Mutating a nanobody against muconolactone Delta-isomerase

The target is muconolactone Delta-isomerase from Acinetobacter baylyi: MLFQVRMDVHLPVSMPTDQANQIKSVEKAYSQELQRQGKWRHIWRITGQYSNISIFDVESNEELHTILQGLPLYPYMKIEVMALNRHPSSVRDDDS

The starting nanobody, numbered sequentially rather than by an antibody scheme: EVQLVESGGGVVQPGGSLRLSCAASGFTVSTSGMYWYRQAAGIERELIASIMRDGMTIYVDSVKGRFTISRDNSENTMYLQMNSLRAEDTGLYYCARLSPPSSRREPLYLYWGQGTLVTVSS

The two are predicted to dock like this:
């Protein structure tokens, strides 16, 4: 099942830089492993913002929710989810 | 109060195995991301293994296939099984836990144990 996810990240201004960098490193490793597993199909930087547009390929909305809650920075994220279907005009195999 | 106590370090020959333990109190090990770091002399601590809240495990390339992170909810303990140990694995091993924030405006923190020493002598 395909989902588009927008994540907007708002770190507290009081978070020390070293601490933020340690947590970002953990989150990067988590995201990269899910990408290697094929569950996190795409991730793009939203230009000019600490935000991303991502495409997930997971078995259920419960799996997606579990993955999102596993993000170390989840408490600081505003998350928007859109369920996707293949469009009948699509010609690309990876639009499924 | 959150506490993490590492144990199981020691001296081992190259090719040997050790199992490190991280006994937790003040939280349940299955409810947060937990991590193993190591620090060799004169080097910053490096993240080597992660177990996420959902149970997914992540390893750096230098330990992948040799080390296994796990946790046991009944003992409230995280483990690191280290196989095929090498001299470069010598160092102080720390477990860490990511705190939940009490509000969106408060920073997250990593809680650390005191560390356990692993020496791989050739």
């Amino acid at each position: 099942m395909l989902f588009q996810v927008r994540m907007d990240v708002h770190l507290p201004v009081s978070m020390p830089t070293d601490q933020a960098n340690q947590i970002k490193s953990v989150e990067k490793a988590y995201s990269q492993e899910l990408q290697r597993q094929g569950k996190w199909r795409h991730i793009w930087r939203i230009t000019g913002q600490y935000s991303n547009i991502s495409i997930f390929d997971v078995e259920s909305n419960e799996e997606l929710h579990t993955i999102l809650q596993g993000l170390p920075l989840y408490p600081y994220m505003k998350i928007e989810v859109m369920a996707l279907n293949r469009h009948p005009s699509s010609v690309r195999d990876d639009d499924s | 109060e959150v506490q993490l106590v590492e144990s199981g370090g020691g001296v081992v020959q190259p090719g040997g195995s050790l199992r490190l333990s991280c006994a937790a109190s003040g939280f349940t090990v299955s409810t947060s991301g937990m991590y193993w770091y190591r620090q060799a002399a004169g080097i910053e601590r490096e993240l080597i293994a992660s177990i996420m809240r959902d149970g997914m495990t992540i390893y750096v390339d230098s330990v992948k296939g040799r080390f296994t992170i796990s946790r046991d909810n009944s003992e409230n303990t995280m483990y690191l099984q280290m196989n095929s140990l090498r001299a470069e694995d010598t160092g102080l091993y720390y477990c860490a836990r990511l705190s939940p924030p009490s509000s969106r405006r408060e920073p997250l923190y990593l809680y650390w144990g005191q560390g356990t020493l692993v020496t791989v002598s050739s």

All structures and outcomes here are computed predictions, not experimental measurements.

1. Would swapping M to I at position 56, L to T at 98 and P to D at 107 hurt the binder's grip? No, predicted binding holds about steady, and the starting design remains the parent sequence. Binder I56 keeps methionine's contacts with target Y30 and L34 and adds E33. The smaller T98 loses target I23 and only grazes P72, while D107 trades packing on target M15 for a backbone hydrogen bond to Y76. The pose shifts, and gains may offset losses.

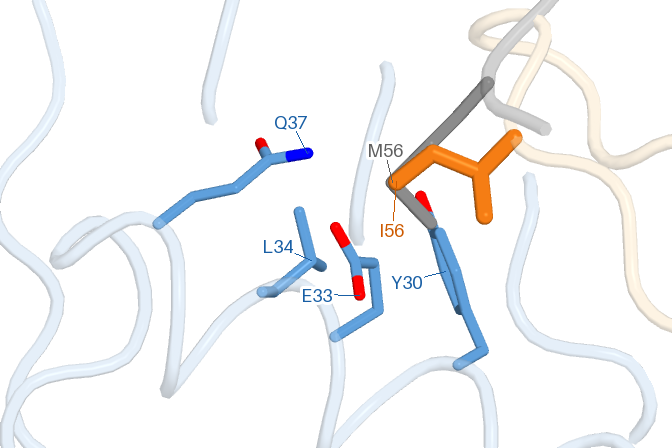
M to I at binder position 56 near target Y30, E33 and L34, with the old side chain gray, the new one orange and target residues blue. Each close-up shows one of several predicted models, with close polar atoms joined by dashes; the text counts only contacts that most of the models share.

2. Would Y to V at position 35, R to T at 53 and E to Y at 106 mature affinity? No, predicted affinity erodes sharply. In the parent sequence, Y35 rests on target V26, R53 brushes target Q69, and E106 makes a backbone hydrogen bond to target Y76. The mutant has no reliable pose, so the damage cannot be traced to one swap.

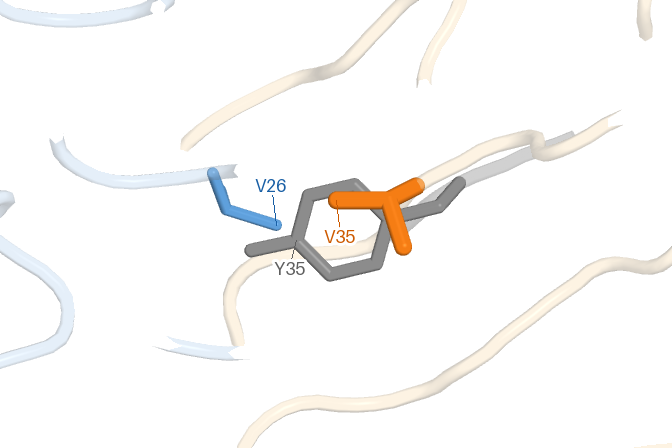
Y to V at binder position 35, with target V26.

3. Are M to K at position 56, P to E at 101, P to F at 107 and L to F at 108 likely to harm binding? Yes, the predicted harm is severe, and the binder's placement becomes uncertain. The four original residues meet largely nonpolar target surface: Y30, L34, P75, M15, I23 and Y76. Two charges and two bulky rings plausibly fit it poorly.

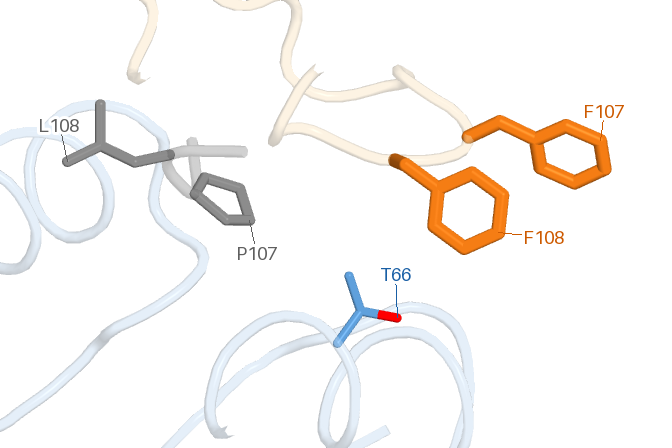
P to F at 107 and L to F at 108, with target T66 and the old binder overlaid on the new pose.

4. How does binding fare with R to L at position 53, P to I at 101 and R to L at 104? It is predicted to be impaired. Binder I101 and L104 both lie against target P75, but L53 gives up arginine's light touch on target Q69. Binder P107 and Y109 also come away from target M15 and Q19, which may outweigh new framework hydrogen bonds to target S25 and Q22.

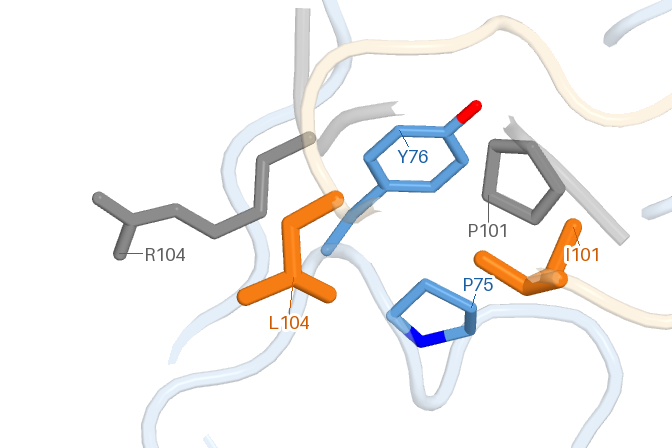
R to L at 104 and P to I at 101, near target P75 and Y76.

5. Could I to K at position 58, R to F at 104, R to Q at 105 and P to V at 107 boost binding? No, modelled binding falls steeply, with no dependable pose. Binder I58 normally lies along target A29, Y30 and E33, and lysine may be a poor substitute on that helix. The three CDR3 swaps could also contribute.

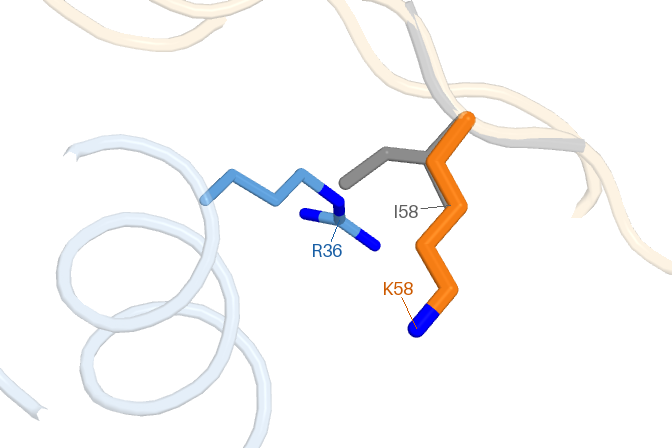
I to K at 58, with target R36 and the old binder overlaid on the new pose.

6. Would D to F at position 54, M to L at 56 and P to L at 107 loosen the binder's hold? No, they are predicted to improve it, and this mutant becomes the parent sequence. Where aspartate only skims target T66, binder F54 covers T66, Q69 and G70. Binder L107 reaches target P12 as well as M15, while L56 keeps target Y30 but loses L34. Broader nonpolar coverage probably helps, though no swap is isolated.

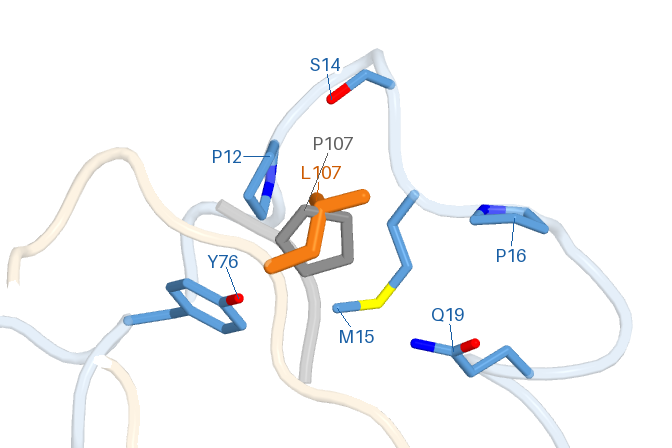
P to L at 107, near target P12, M15 and Y76.

7. Would T to L at position 57, P to Q at 100 and L to V at 108 count as affinity maturation? No, computed affinity stays about flat, and the swaps are dropped. Binder V108 keeps the backbone hydrogen bonds to target Q19 and Y76, exchanging contact with L73 for I23. Binder L57 merely brushes target E33, and Q100 finds no lasting partner.

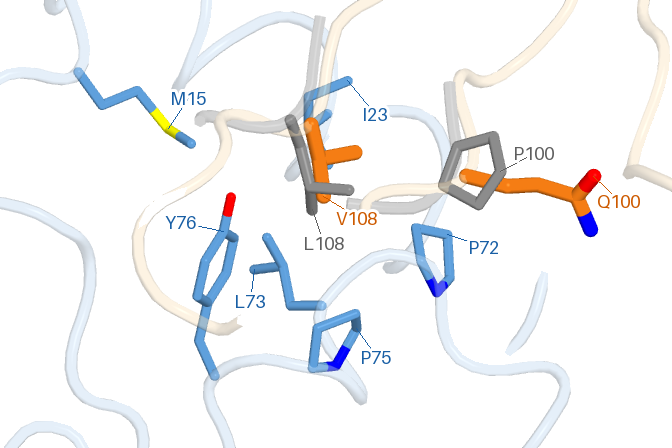
L to V at 108 and P to Q at 100, near target I23, L73 and Y76.

8. Is a mutant with F to N at position 54, L to A at 56, I to L at 58 and L to E at 107 likely to suffer? Yes, predicted binding is far weaker. Binder N54 and E107 hydrogen-bond to target T66 and S14 respectively, but no longer cover Q69, G70 and P12. The small A56 loses target Y30, L58 moves toward target L34, and the pose shifts. The new polar bonds apparently cannot repay the lost packing.

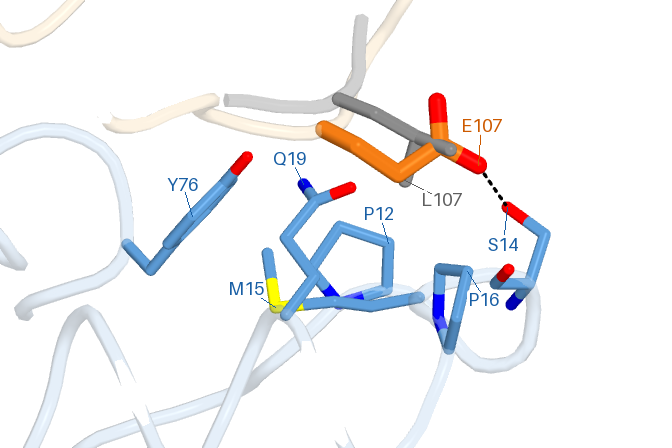
L to E at 107, near target P12, S14 and M15.

9. What follows from M to T at position 52, I to F at 58, L to M at 108 and Y to Q at 109? Weaker binding is predicted. Binder M108 spreads across target I23, P72, L73, P75 and Y76, T52 adds target G70, and Q109 still only grazes target Q19. However, binder F58 loses target Y30, and L110 loses target I23. Those losses may matter more than the added coverage.

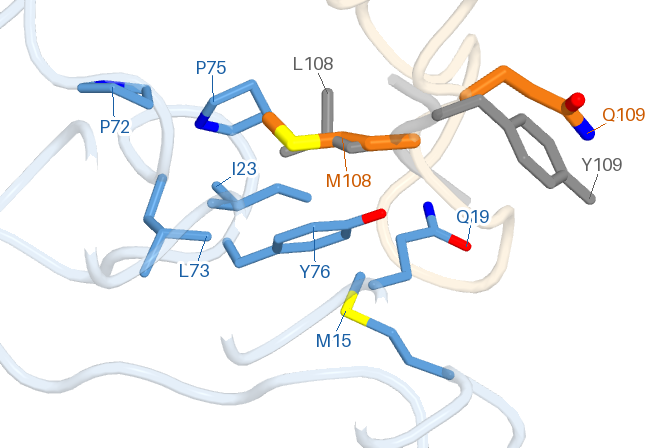
L to M at 108 and Y to Q at 109, near target Q19, I23 and Y76.

10. Could T to A at position 28, G to S at 33 and L to V at 108 strengthen binding? No, it is expected to stay roughly level, so the parent sequence stands. Neither CDR1 position engages the target steadily, before or after. Binder V108 again preserves the bonds to target Q19 and Y76, suggesting that this backbone anchor tolerates a shorter side chain.

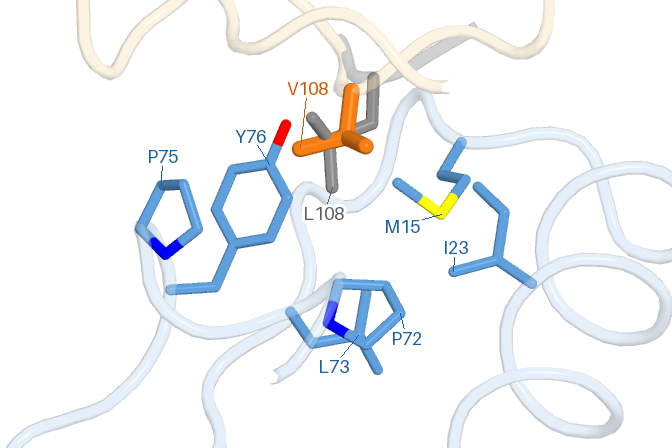
L to V at 108, near target I23, P75 and Y76.

11. Would Y to V at position 35, S to L at 50, R to M at 104 and L to R at 107 hurt the grip? Yes, predicted binding weakens. Binder V35 and L50 both meet target V26, and M104 gains a backbone hydrogen bond to target Y76. But the pose shifts, and R107 abandons target P12 and M15, a nonpolar patch that probably suits leucine better.

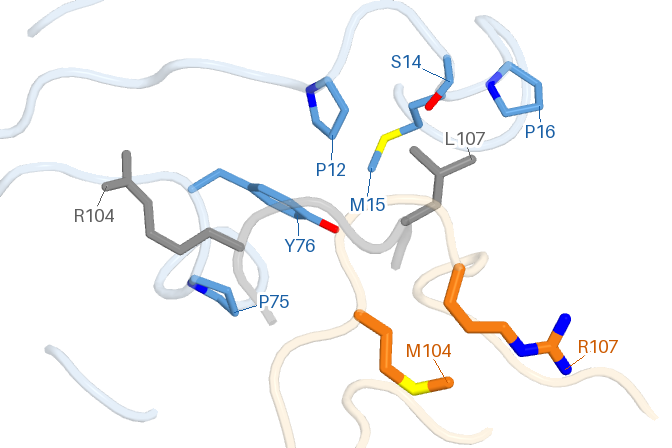
L to R at 107 and R to M at 104, near target P12, M15 and Y76.

12. Are F to N at position 54, S to I at 99 and L to P at 108 affinity-maturing swaps? No, modelled affinity erodes. Proline has no backbone NH to donate, which may explain why binder P108 loses the bond to target Y76 while keeping the one to Q19. Binder N54 hydrogen-bonds to target Y30 but surrenders Q69 and G70, another possible cost. Binder I99 makes no stable contact.

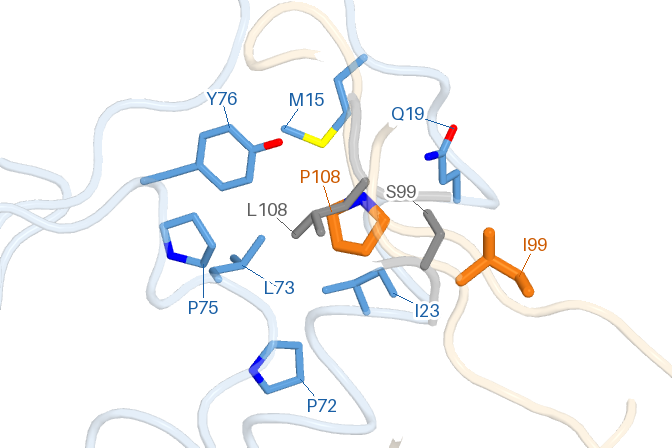
L to P at 108 and S to I at 99, near target Q19, I23 and Y76.

13. Are P to L at position 100, L to V at 107 and Y to K at 109 likely to be harmful? Yes, predicted binding drops greatly, and the contacts do not explain why. Binder V107 still meets target P12 and M15, K109 still skims target Q19, and L100 has no steady partner. Binder L108 loses target L73, but other contacts appear.

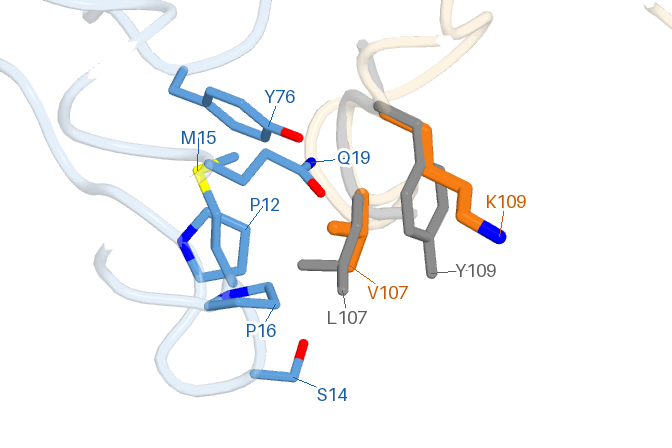
L to V at 107 and Y to K at 109, near target P12, M15 and Q19.

14. How does binding respond to T to L at position 57, S to V at 99, P to Q at 100 and L to V at 108? It is predicted to improve, and all four swaps enter the parent sequence. Binder Q100 now hydrogen-bonds to the backbone of target L71 and P72, while V108 keeps its backbone bonds and L57 brushes target E33. Only V99 distinguishes this from mutant 7. Lacking steady target contact itself, it may shape the loop so that Q100 can reach.

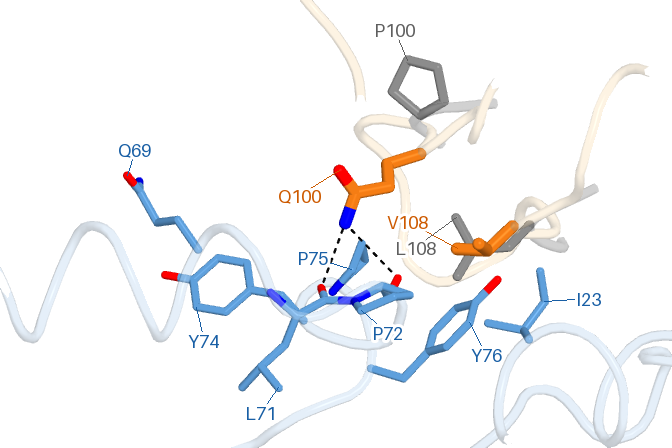
L to V at 108 and P to Q at 100, near target L71, P72 and Y76.

15. Could T to A at position 28, V to I at 29 and R to G at 104 enhance binding? No, a reduction is predicted. Binder positions 28 and 29 stay off the interface, while G104 forfeits arginine's faint contacts with target P12, P75, Y76 and M77. Binder V108 loses target I23, yet Y37 gains target Q22 and V26, leaving the cause unclear.

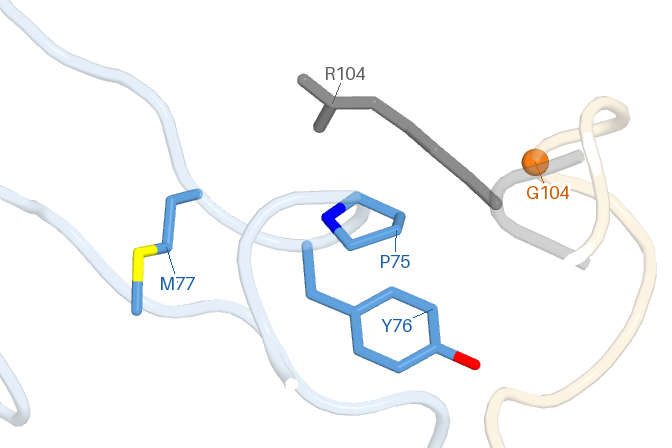
R to G at 104, near target P75, Y76 and M77.

16. Would G to S at position 33, R to G at 104 and R to L at 105 weaken the grip? No, predicted binding improves, and the swaps are kept. None of the new residues contacts the target consistently, so the effect seems indirect. Binder L47, R53 and L56 gain packing on target V26, Q69 and E33 respectively, while binder L110 and W112 leave target Q22. Since G104 also appears in mutant 15, its effect cannot be separated from its companions'.

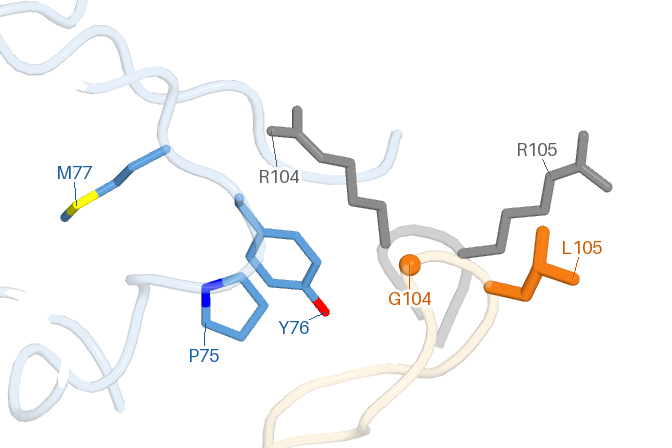
R to G at 104 and R to L at 105, near target P75, Y76 and M77.

Mutant 16 is the best design overall, with a confidently modelled interface and far better predicted binding than the start. It combines the swaps of mutants 6, 14 and 16: EVQLVESGGGVVQPGGSLRLSCAASGFTVSTSSMYWYRQAAGIERELIASIMRFGLLIYVDSVKGRFTISRDNSENTMYLQMNSLRAEDTGLYYCARLVQPSSGLELVYLYWGQGTLVTVSS

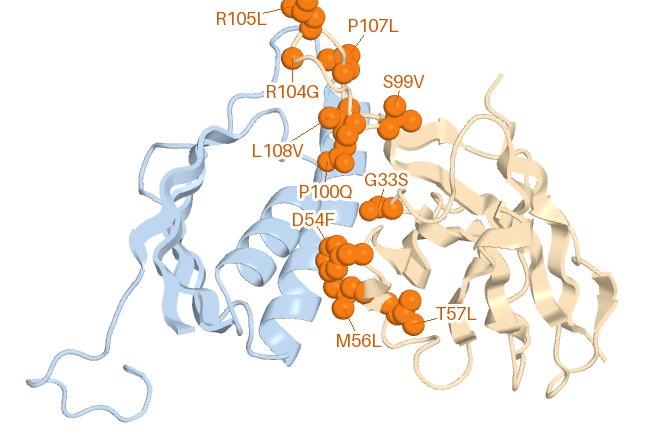
The final complex, with the target pale blue, the binder pale orange and side chains changed from the start as orange spheres.

The predictions favor mostly nonpolar packing, secured by backbone hydrogen bonds. In CDR2, that means hydrophobic M52, L56 and I58 around target Y30, with aromatic F54 reaching target T66. Binder Y35 and L47 cover target V26. In CDR3, they favor leucine at 107 against target P12 and M15, valine or leucine at 108 with backbone bonds to target Q19 and Y76, and glutamine at 100, paired with V99, bonding to the backbone of target L71 and P72.

They disfavor mutants carrying lysine at binder position 56 or 58, valine at 35, asparagine at 54, proline at 108, or a charge in place of L107. Each of these comes with other swaps, so the individual warnings remain inferences.